Engineer: The target is a GIY-YIG nuclease family protein from Burkholderiaceae.

Target sequence: MTYYIYVLRLSGGNYYVGLTSGRPSRRIEQHGGRHGAAWTRLHPPLELVETIDTRTTDQEKASLHESMVTWKYMQRYGWQRVRGGYFCTCDEGATRKNLEAHGFFEAPLTRTR

Starting minibinder: QTKTLKIKPDRPLTLEEAMDLADEFLPGESYTAMKTPKGKLFLILNDPDDPDAPPAADNPDVQISQDKDGTVTIKRNN

This is the structural model for those sequences.
């Protein structure tokens, strides 16, 4: 069974990007309650923006894809307002350190020849 | 199908230098780049009709890693 990425719009202009090998609808329902991720408890979910079939059963590839989606949302809405993939911790300082370690500030995410 | 190139640079490469070095391996015009937690660089081919969208995980990619002795390995996966 392939992995699915889901993107939630949260209160305050915030976003969450998640990954599941189960049904995205079931995982989204979990985020609507008290037992969702720390970020979605701080910023309650408002709507499902999209789901993406990764078309892979490889967890490393799926996590990379999830993290690229997170990076694209961070580029659009600001990295402070987006969490997911490799960048799940709520703490802003820790998130910045993780982004630096992954090359977020070093080069453009998309390169055209 | 996998092609591998090994290079011994004089110093560790920056992200941009690694991407430039991999340029001859890239089968298309537009790629999204990301480092993994272990420092491996993935260059994944974008959708040509929507290069700003995140690429699918099964698109062709080039992987770039550098070992402790400085050898850079570039692998192309289709």
């Amino acid at each position: 069974m392939t992995y699915y990425i889901y993107v939630l719009r949260l209160s305050g202009g915030n976003y969450y990007v998640g990954l599941t090998s189960g049904r995205p609808s079931r995982r989204i329902e979990q985020h609507g309650g008290r037992h969702g991720a720390a970020w979605t408890r701080l910023h309650p979910p408002l709507e499902l923006v999209e789901t993406i079939d990764t078309r892979t059963t490889d967890q490393e590839k799926a996590s990379l894809h999830e993290s690229m989606v997170t990076w694209k949302y961070m580029q659009r809405y600001g990295w402070q307002r987006v969490r997911g993939g490799y960048f799940c911790t709520c703490d802003e300082g820790a998130t910045r350190k993780n982004l630096e370690a992954h090359g977020f500030f070093e080069a453009p995410l998309t390169r055209t020849r | 199908q996998t092609k591998t190139l090994k290079i011994k640079p004089d110093r560790p490469l920056t992200l941009e230098e690694a991407m430039d070095l991999a340029d001859e391996f890239l089968p298309g015009e537009s790629y999204t780049a990301m480092k993994t937690p272990k420092g491996k660089l993935f260059l994944i081919l974008n959708d040509p009709d929507d290069p700003d969208a995140p690429p699918a995980a099964d698109n062709p990619d080039v992987q770039i890693s550098q070992d402790k002795d400085g050898t850079v390995t570039i692998k192309r996966n289709n």

Analyst: All structures and binding effects here are computed, and none is measured.

Engineer: The first trial pairs K35V with F42V. Binder Lys35 rests against target His102, and binder Phe42 against target Leu64. What happens?

Analyst: Predicted binding is about the same, so the parent stays. Both valines keep those partners, and Val35 adds a backbone hydrogen bond to His102. Smaller side chains seem adequate for these contacts.

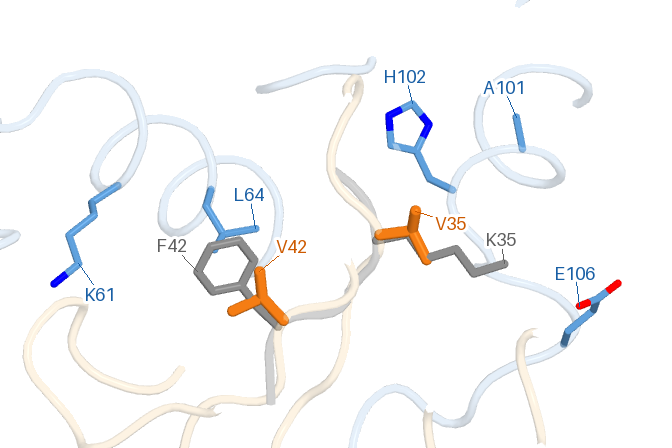
K35V and F42V near target His102 and Leu64, with old side chains gray, new ones orange and target residues blue. These views use one predicted model apiece and draw its polar contacts as dashes; the text counts only contacts that most of the models share.

Engineer: What about N46Q? Binder Asn46, in a loop, only grazes target Thr110.

Analyst: It underperforms in silico and is dropped. The model cannot place the variant reliably, and so faint an original contact doesn't explain why.

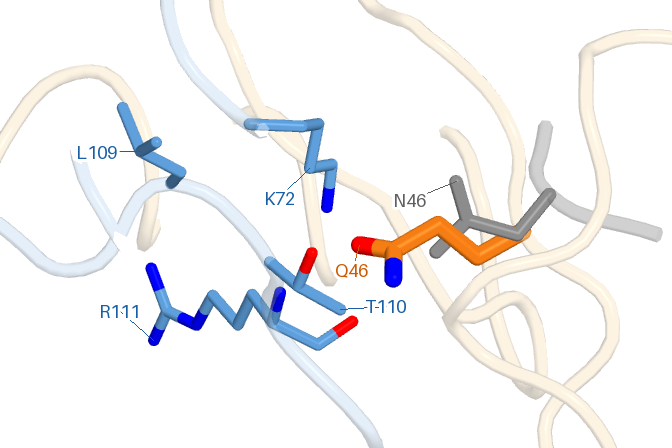
N46Q overlaid on the parent's pose, near target Thr110 and Arg111.

Engineer: Next is I44M, in the binder's third strand, where Ile44 lies against target Leu64 and Met68.

Analyst: This is predicted to bind far more tightly and becomes the parent. Met44 keeps target Met68 and trades Leu64 for His65. Its longer, unbranched side chain probably fits along that helix better. Elsewhere, binder Leu15 and Met19 gain target Pro108, and binder Met34 gains target Phe87.

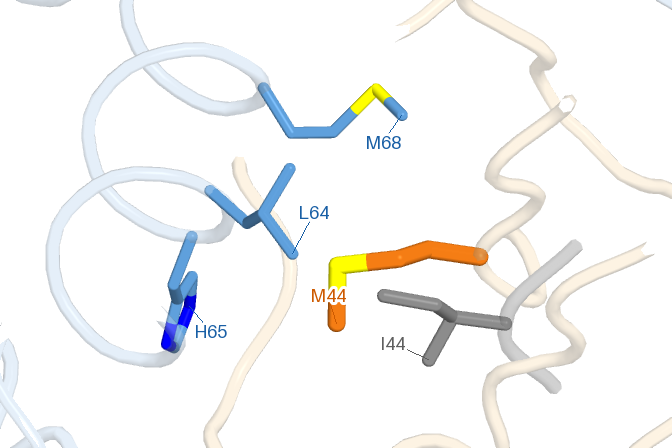
I44M beside target Leu64, His65 and Met68.

Engineer: And P37Q with A57Q? In the binder's loops, Pro37 touches target Tyr86, and Ala57 touches target Thr54 and Arg55.

Analyst: The pair is far less likely to bind, by the model, and is discarded. No reliable placement emerges. Losing proline's rigidity or crowding alanine's site could be responsible, but the effects aren't separable.

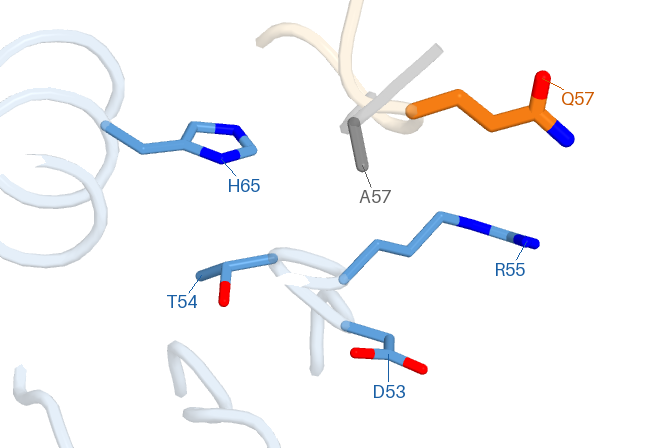
A57Q near target Thr54, Arg55 and His65.

Engineer: Take A57Y alone, starting from the same alanine against target Thr54 and Arg55.

Analyst: It is predicted to impair binding greatly, so Ala57 stays. Tyr57 loses both partners and only brushes target His65. The ring is probably too large to let the loop sit close.

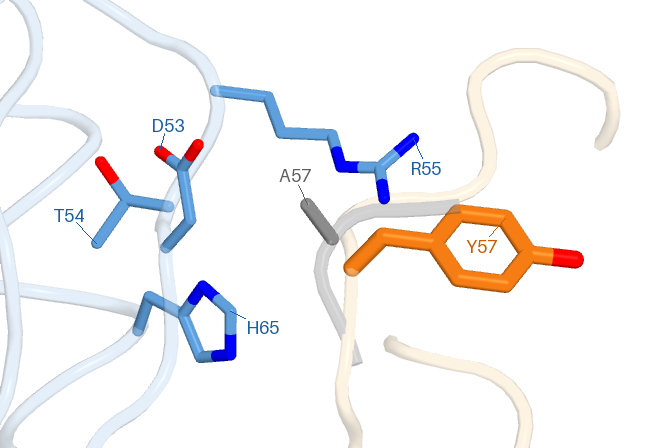
A57Y with target Thr54, Arg55 and His65.

Engineer: How about P27A and F42Y? Binder Pro27 has no lasting target contact, while binder Phe42 now meets target Leu64 and Met68.

Analyst: This is expected to be a stronger binder, and both changes carry forward. Ala27 makes no steady contact either, and Tyr42 keeps the same partners. Tyrosine preserves the aromatic face while adding a polar tip, but the contacts don't explain the gain or assign it to either change.

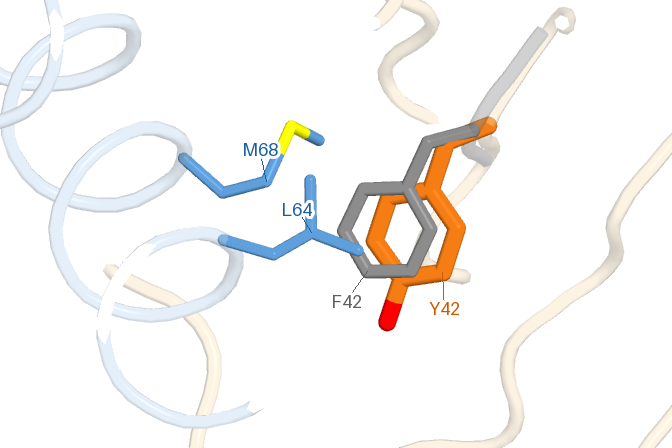
F42Y beside target Leu64 and Met68.

Engineer: Now M44L, P51G and P55R. Binder Met44 touches target His65 and Met68. The backbones of binder Pro51 and Pro55 hydrogen-bond to target Lys72 and His65, respectively.

Analyst: The trio underperforms badly in silico, and the parent stands. Its position on the target is uncertain. Removing both prolines may loosen the loop, though the leucine could also contribute.

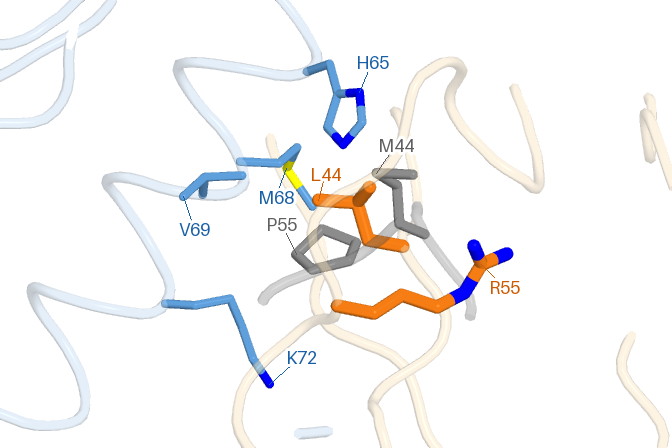
P55R and M44L overlaid on the parent's pose, near target His65, Met68 and Lys72.

Engineer: What does T32S do? Thr32, in the binder's second strand, contacts target Met68 and Lys72 and hydrogen-bonds to that lysine.

Analyst: It is predicted to bind more weakly, so threonine stays. Ser32 keeps the hydrogen bond but loses the packing, and binder Met44 loses target His65. Threonine's methyl group likely helps fill the space beside Met68.

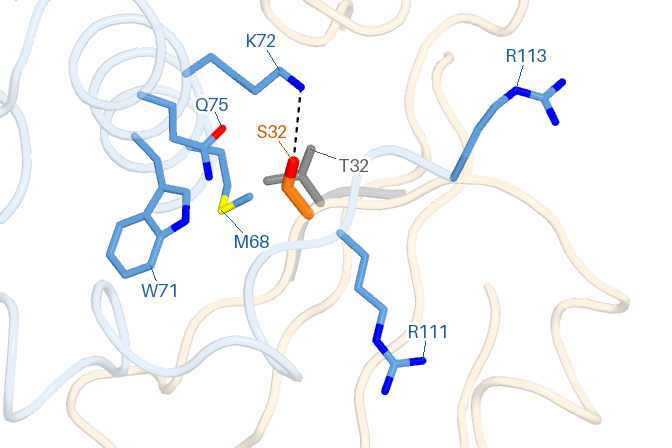
T32S near target Met68 and Lys72.

Engineer: Consider L15A, K35R and K38R. Leu15, in the binder's helix, nestles against target Glu106, Pro108 and Leu109. Binder Lys35 contacts target His102 and forms a salt bridge with Glu106, while binder Lys38 has no steady partner.

Analyst: Together they are expected to make a much weaker binder, and none is kept. Arg35 preserves lysine's interactions and Arg38 remains unengaged, but Ala15 loses hold of the target. Lost hydrophobic bulk is the likeliest cause, although it isn't tested alone.

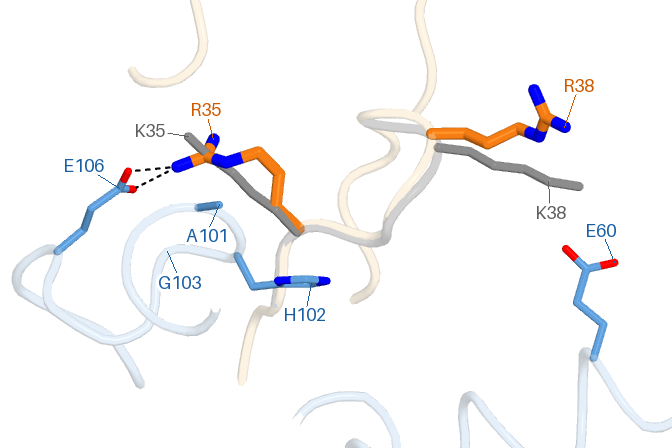
K35R and K38R with target Glu60, His102 and Glu106.

Engineer: Then E16R, A33D and P37L? Binder Glu16 touches target Pro108, binder Ala33 skims target Trp71 and Leu109, and binder Pro37 sits on target Tyr86.

Analyst: By the model, this variant is much less likely to bind, and it is set aside. It has no dependable bound arrangement. Aspartate may be costly beside those hydrophobic residues, but any of the changes could be responsible.

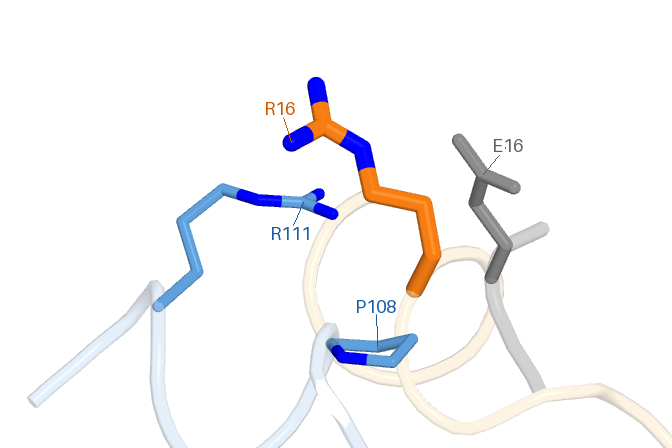
E16R overlaid on the parent's pose, near target Pro108 and Arg111.

Engineer: What of L15D with T32E? Binder Leu15 covers target Glu106, Pro108 and Leu109, and binder Thr32 meets target Met68 and Lys72.

Analyst: The combination is predicted to impair binding, leaving the parent in place. Glu32 gains a salt bridge to target Lys72 and a hydrogen bond to Gln75, but gives up Met68. Asp15 loses leucine's packing and brings a negative charge near target Glu106. Those costs plausibly outweigh the new polar bonds.

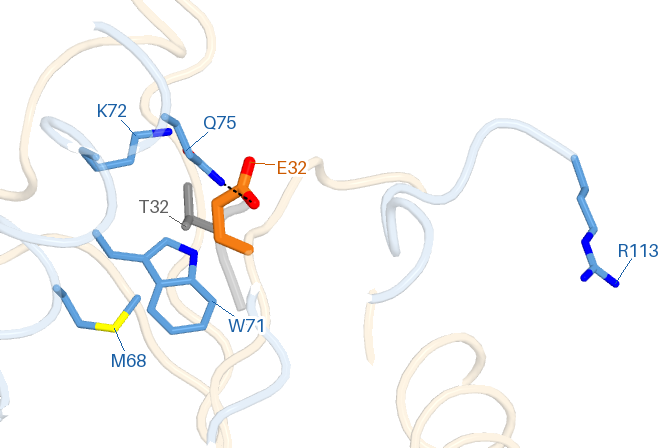
T32E near target Met68, Lys72 and Gln75.

Engineer: Next come A18Q and K40E. Neither binder Ala18 nor Lys40 touches the target consistently.

Analyst: The variant performs about equally in silico and isn't adopted. Neither new side chain finds a steady partner, which fits the lack of effect.

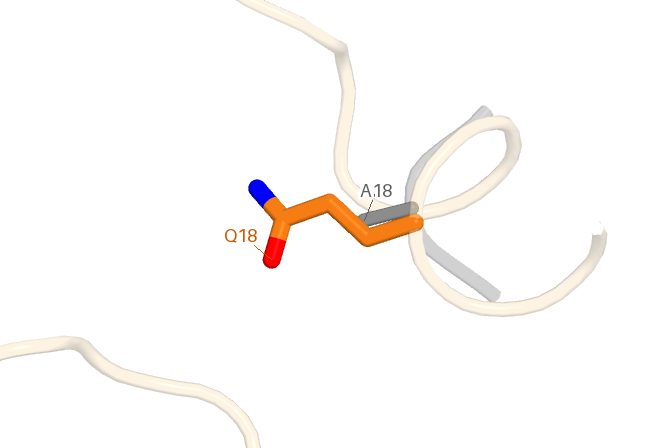
A18Q, with no target residue close enough to draw.

Engineer: And M44L by itself, replacing the binder methionine that spans target His65 and Met68?

Analyst: Leucine is expected to make a weaker binder, so Met44 remains. Leu44 touches Met68 but misses His65, as isoleucine does. Reach and flexibility seem to matter here beyond hydrophobicity alone.

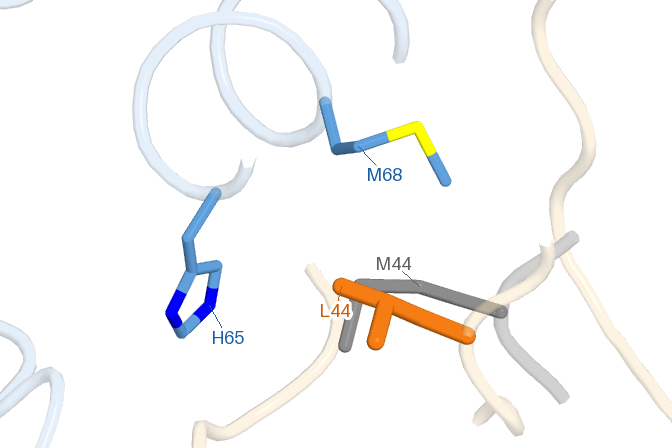
M44L beside target His65 and Met68.

Engineer: How do K40E, P51S and A56K fare? Binder Lys40 has no regular partner, the backbone of binder Pro51 bonds to target Lys72, and binder Ala56 lightly touches target Ile52 and His65.

Analyst: This set outperforms the parent in silico and replaces it. Ser51 keeps the backbone bond, Lys56 makes the same faint contacts, and Glu40 remains unengaged. The contacts don't account for the gain, and no single change can take credit.

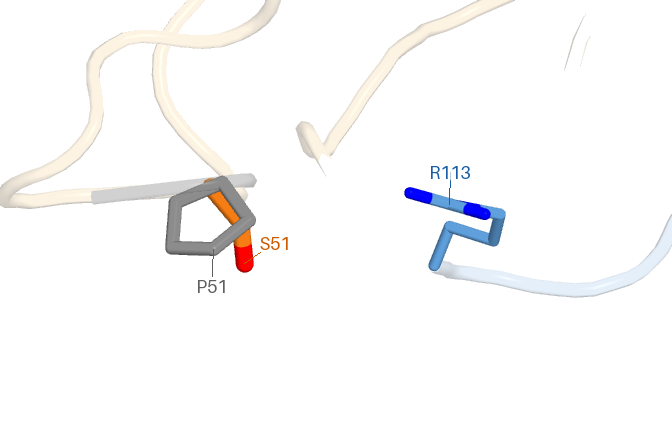
P51S, with target Arg113 drawn.

Engineer: What about A57N? Binder Ala57 still sits against target Thr54 and Arg55.

Analyst: It is predicted to bind far more weakly and is not retained. Like tyrosine, Asn57 loses both partners and merely grazes target His65. Binder Lys56 gains a salt bridge to target Glu50, apparently without compensating. Even modest extra bulk seems too much here.

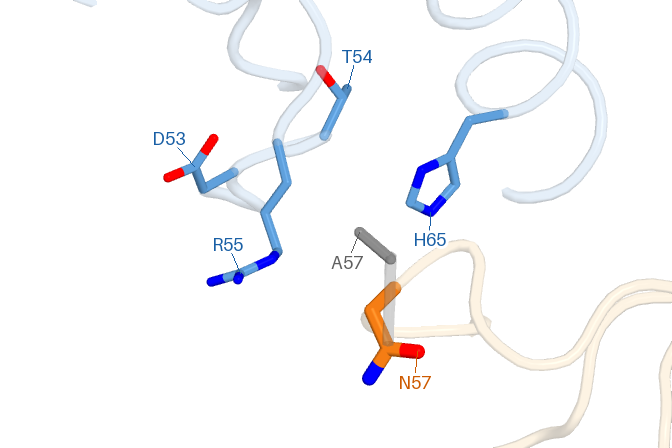
A57N near target Thr54, Arg55 and His65.

Engineer: Now E29V, Y31H and A53G. Binder Glu29 has no steady contact, binder Tyr31 leans on target Arg113, and binder Ala53 just reaches target Lys72.

Analyst: They are predicted to impair binding severely, so the parent holds. His31 loses Arg113, Val29 finds no partner, and Gly53 only brushes target Lys72 and Arg76. Binder Ala33 also loses its backbone bond to target Trp71. Losing tyrosine's broad face against arginine may matter, as may a looser loop, but neither is isolated.

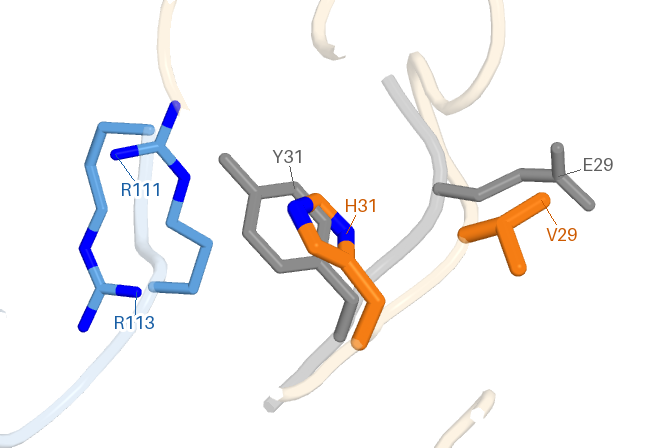
Y31H and E29V near target Arg111 and Arg113.

Engineer: Which design is best overall?

Analyst: The one carrying P27A, K40E, F42Y, I44M, P51S and A56K. Its interface is modelled with confidence, and it is predicted to bind far more tightly than the start.

Final sequence: QTKTLKIKPDRPLTLEEAMDLADEFLAGESYTAMKTPKGELYLMLNDPDDSDAPPKADNPDVQISQDKDGTVTIKRNN

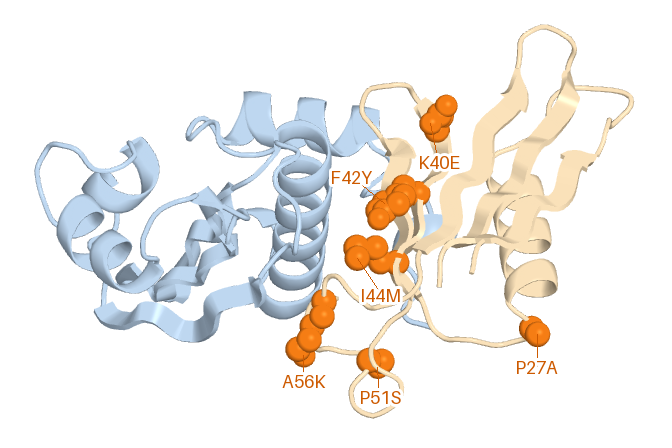
The final complex, with the target pale blue, the binder pale orange and side chains that differ from the start as orange spheres.

Engineer: So what does this target want from a binder?

Analyst: The predictions favor hydrophobic cover over the target helix bearing Leu64, His65 and Met68. On the binder, that means a long, flexible methionine at 44 and threonine at 32, which combines packing with a hydrogen bond to target Lys72. Tyrosine suits 42, though other hydrophobic residues appear tolerated. Binder Met34, never varied, extends the cover to target Trp71, Tyr86 and Phe87.

They also favor a small alanine at binder position 57, against target Thr54 and Arg55. With less certainty, since these change only in combination, they favor binder Leu15 against target Pro108 and Leu109, Tyr31 against target Arg113, and Pro37 against target Tyr86. Backbone hydrogen bonds to target His65, Trp71, Lys72 and His102, and a salt bridge from binder Asp23 to target Arg113, support the modelled interface.

The predictions argue against enlarging binder Ala57, putting branched side chains at 44, trimming Thr32 or lengthening Asn46, and probably against a small or acidic residue at 15. A new salt bridge is not expected to make up reliably for lost packing.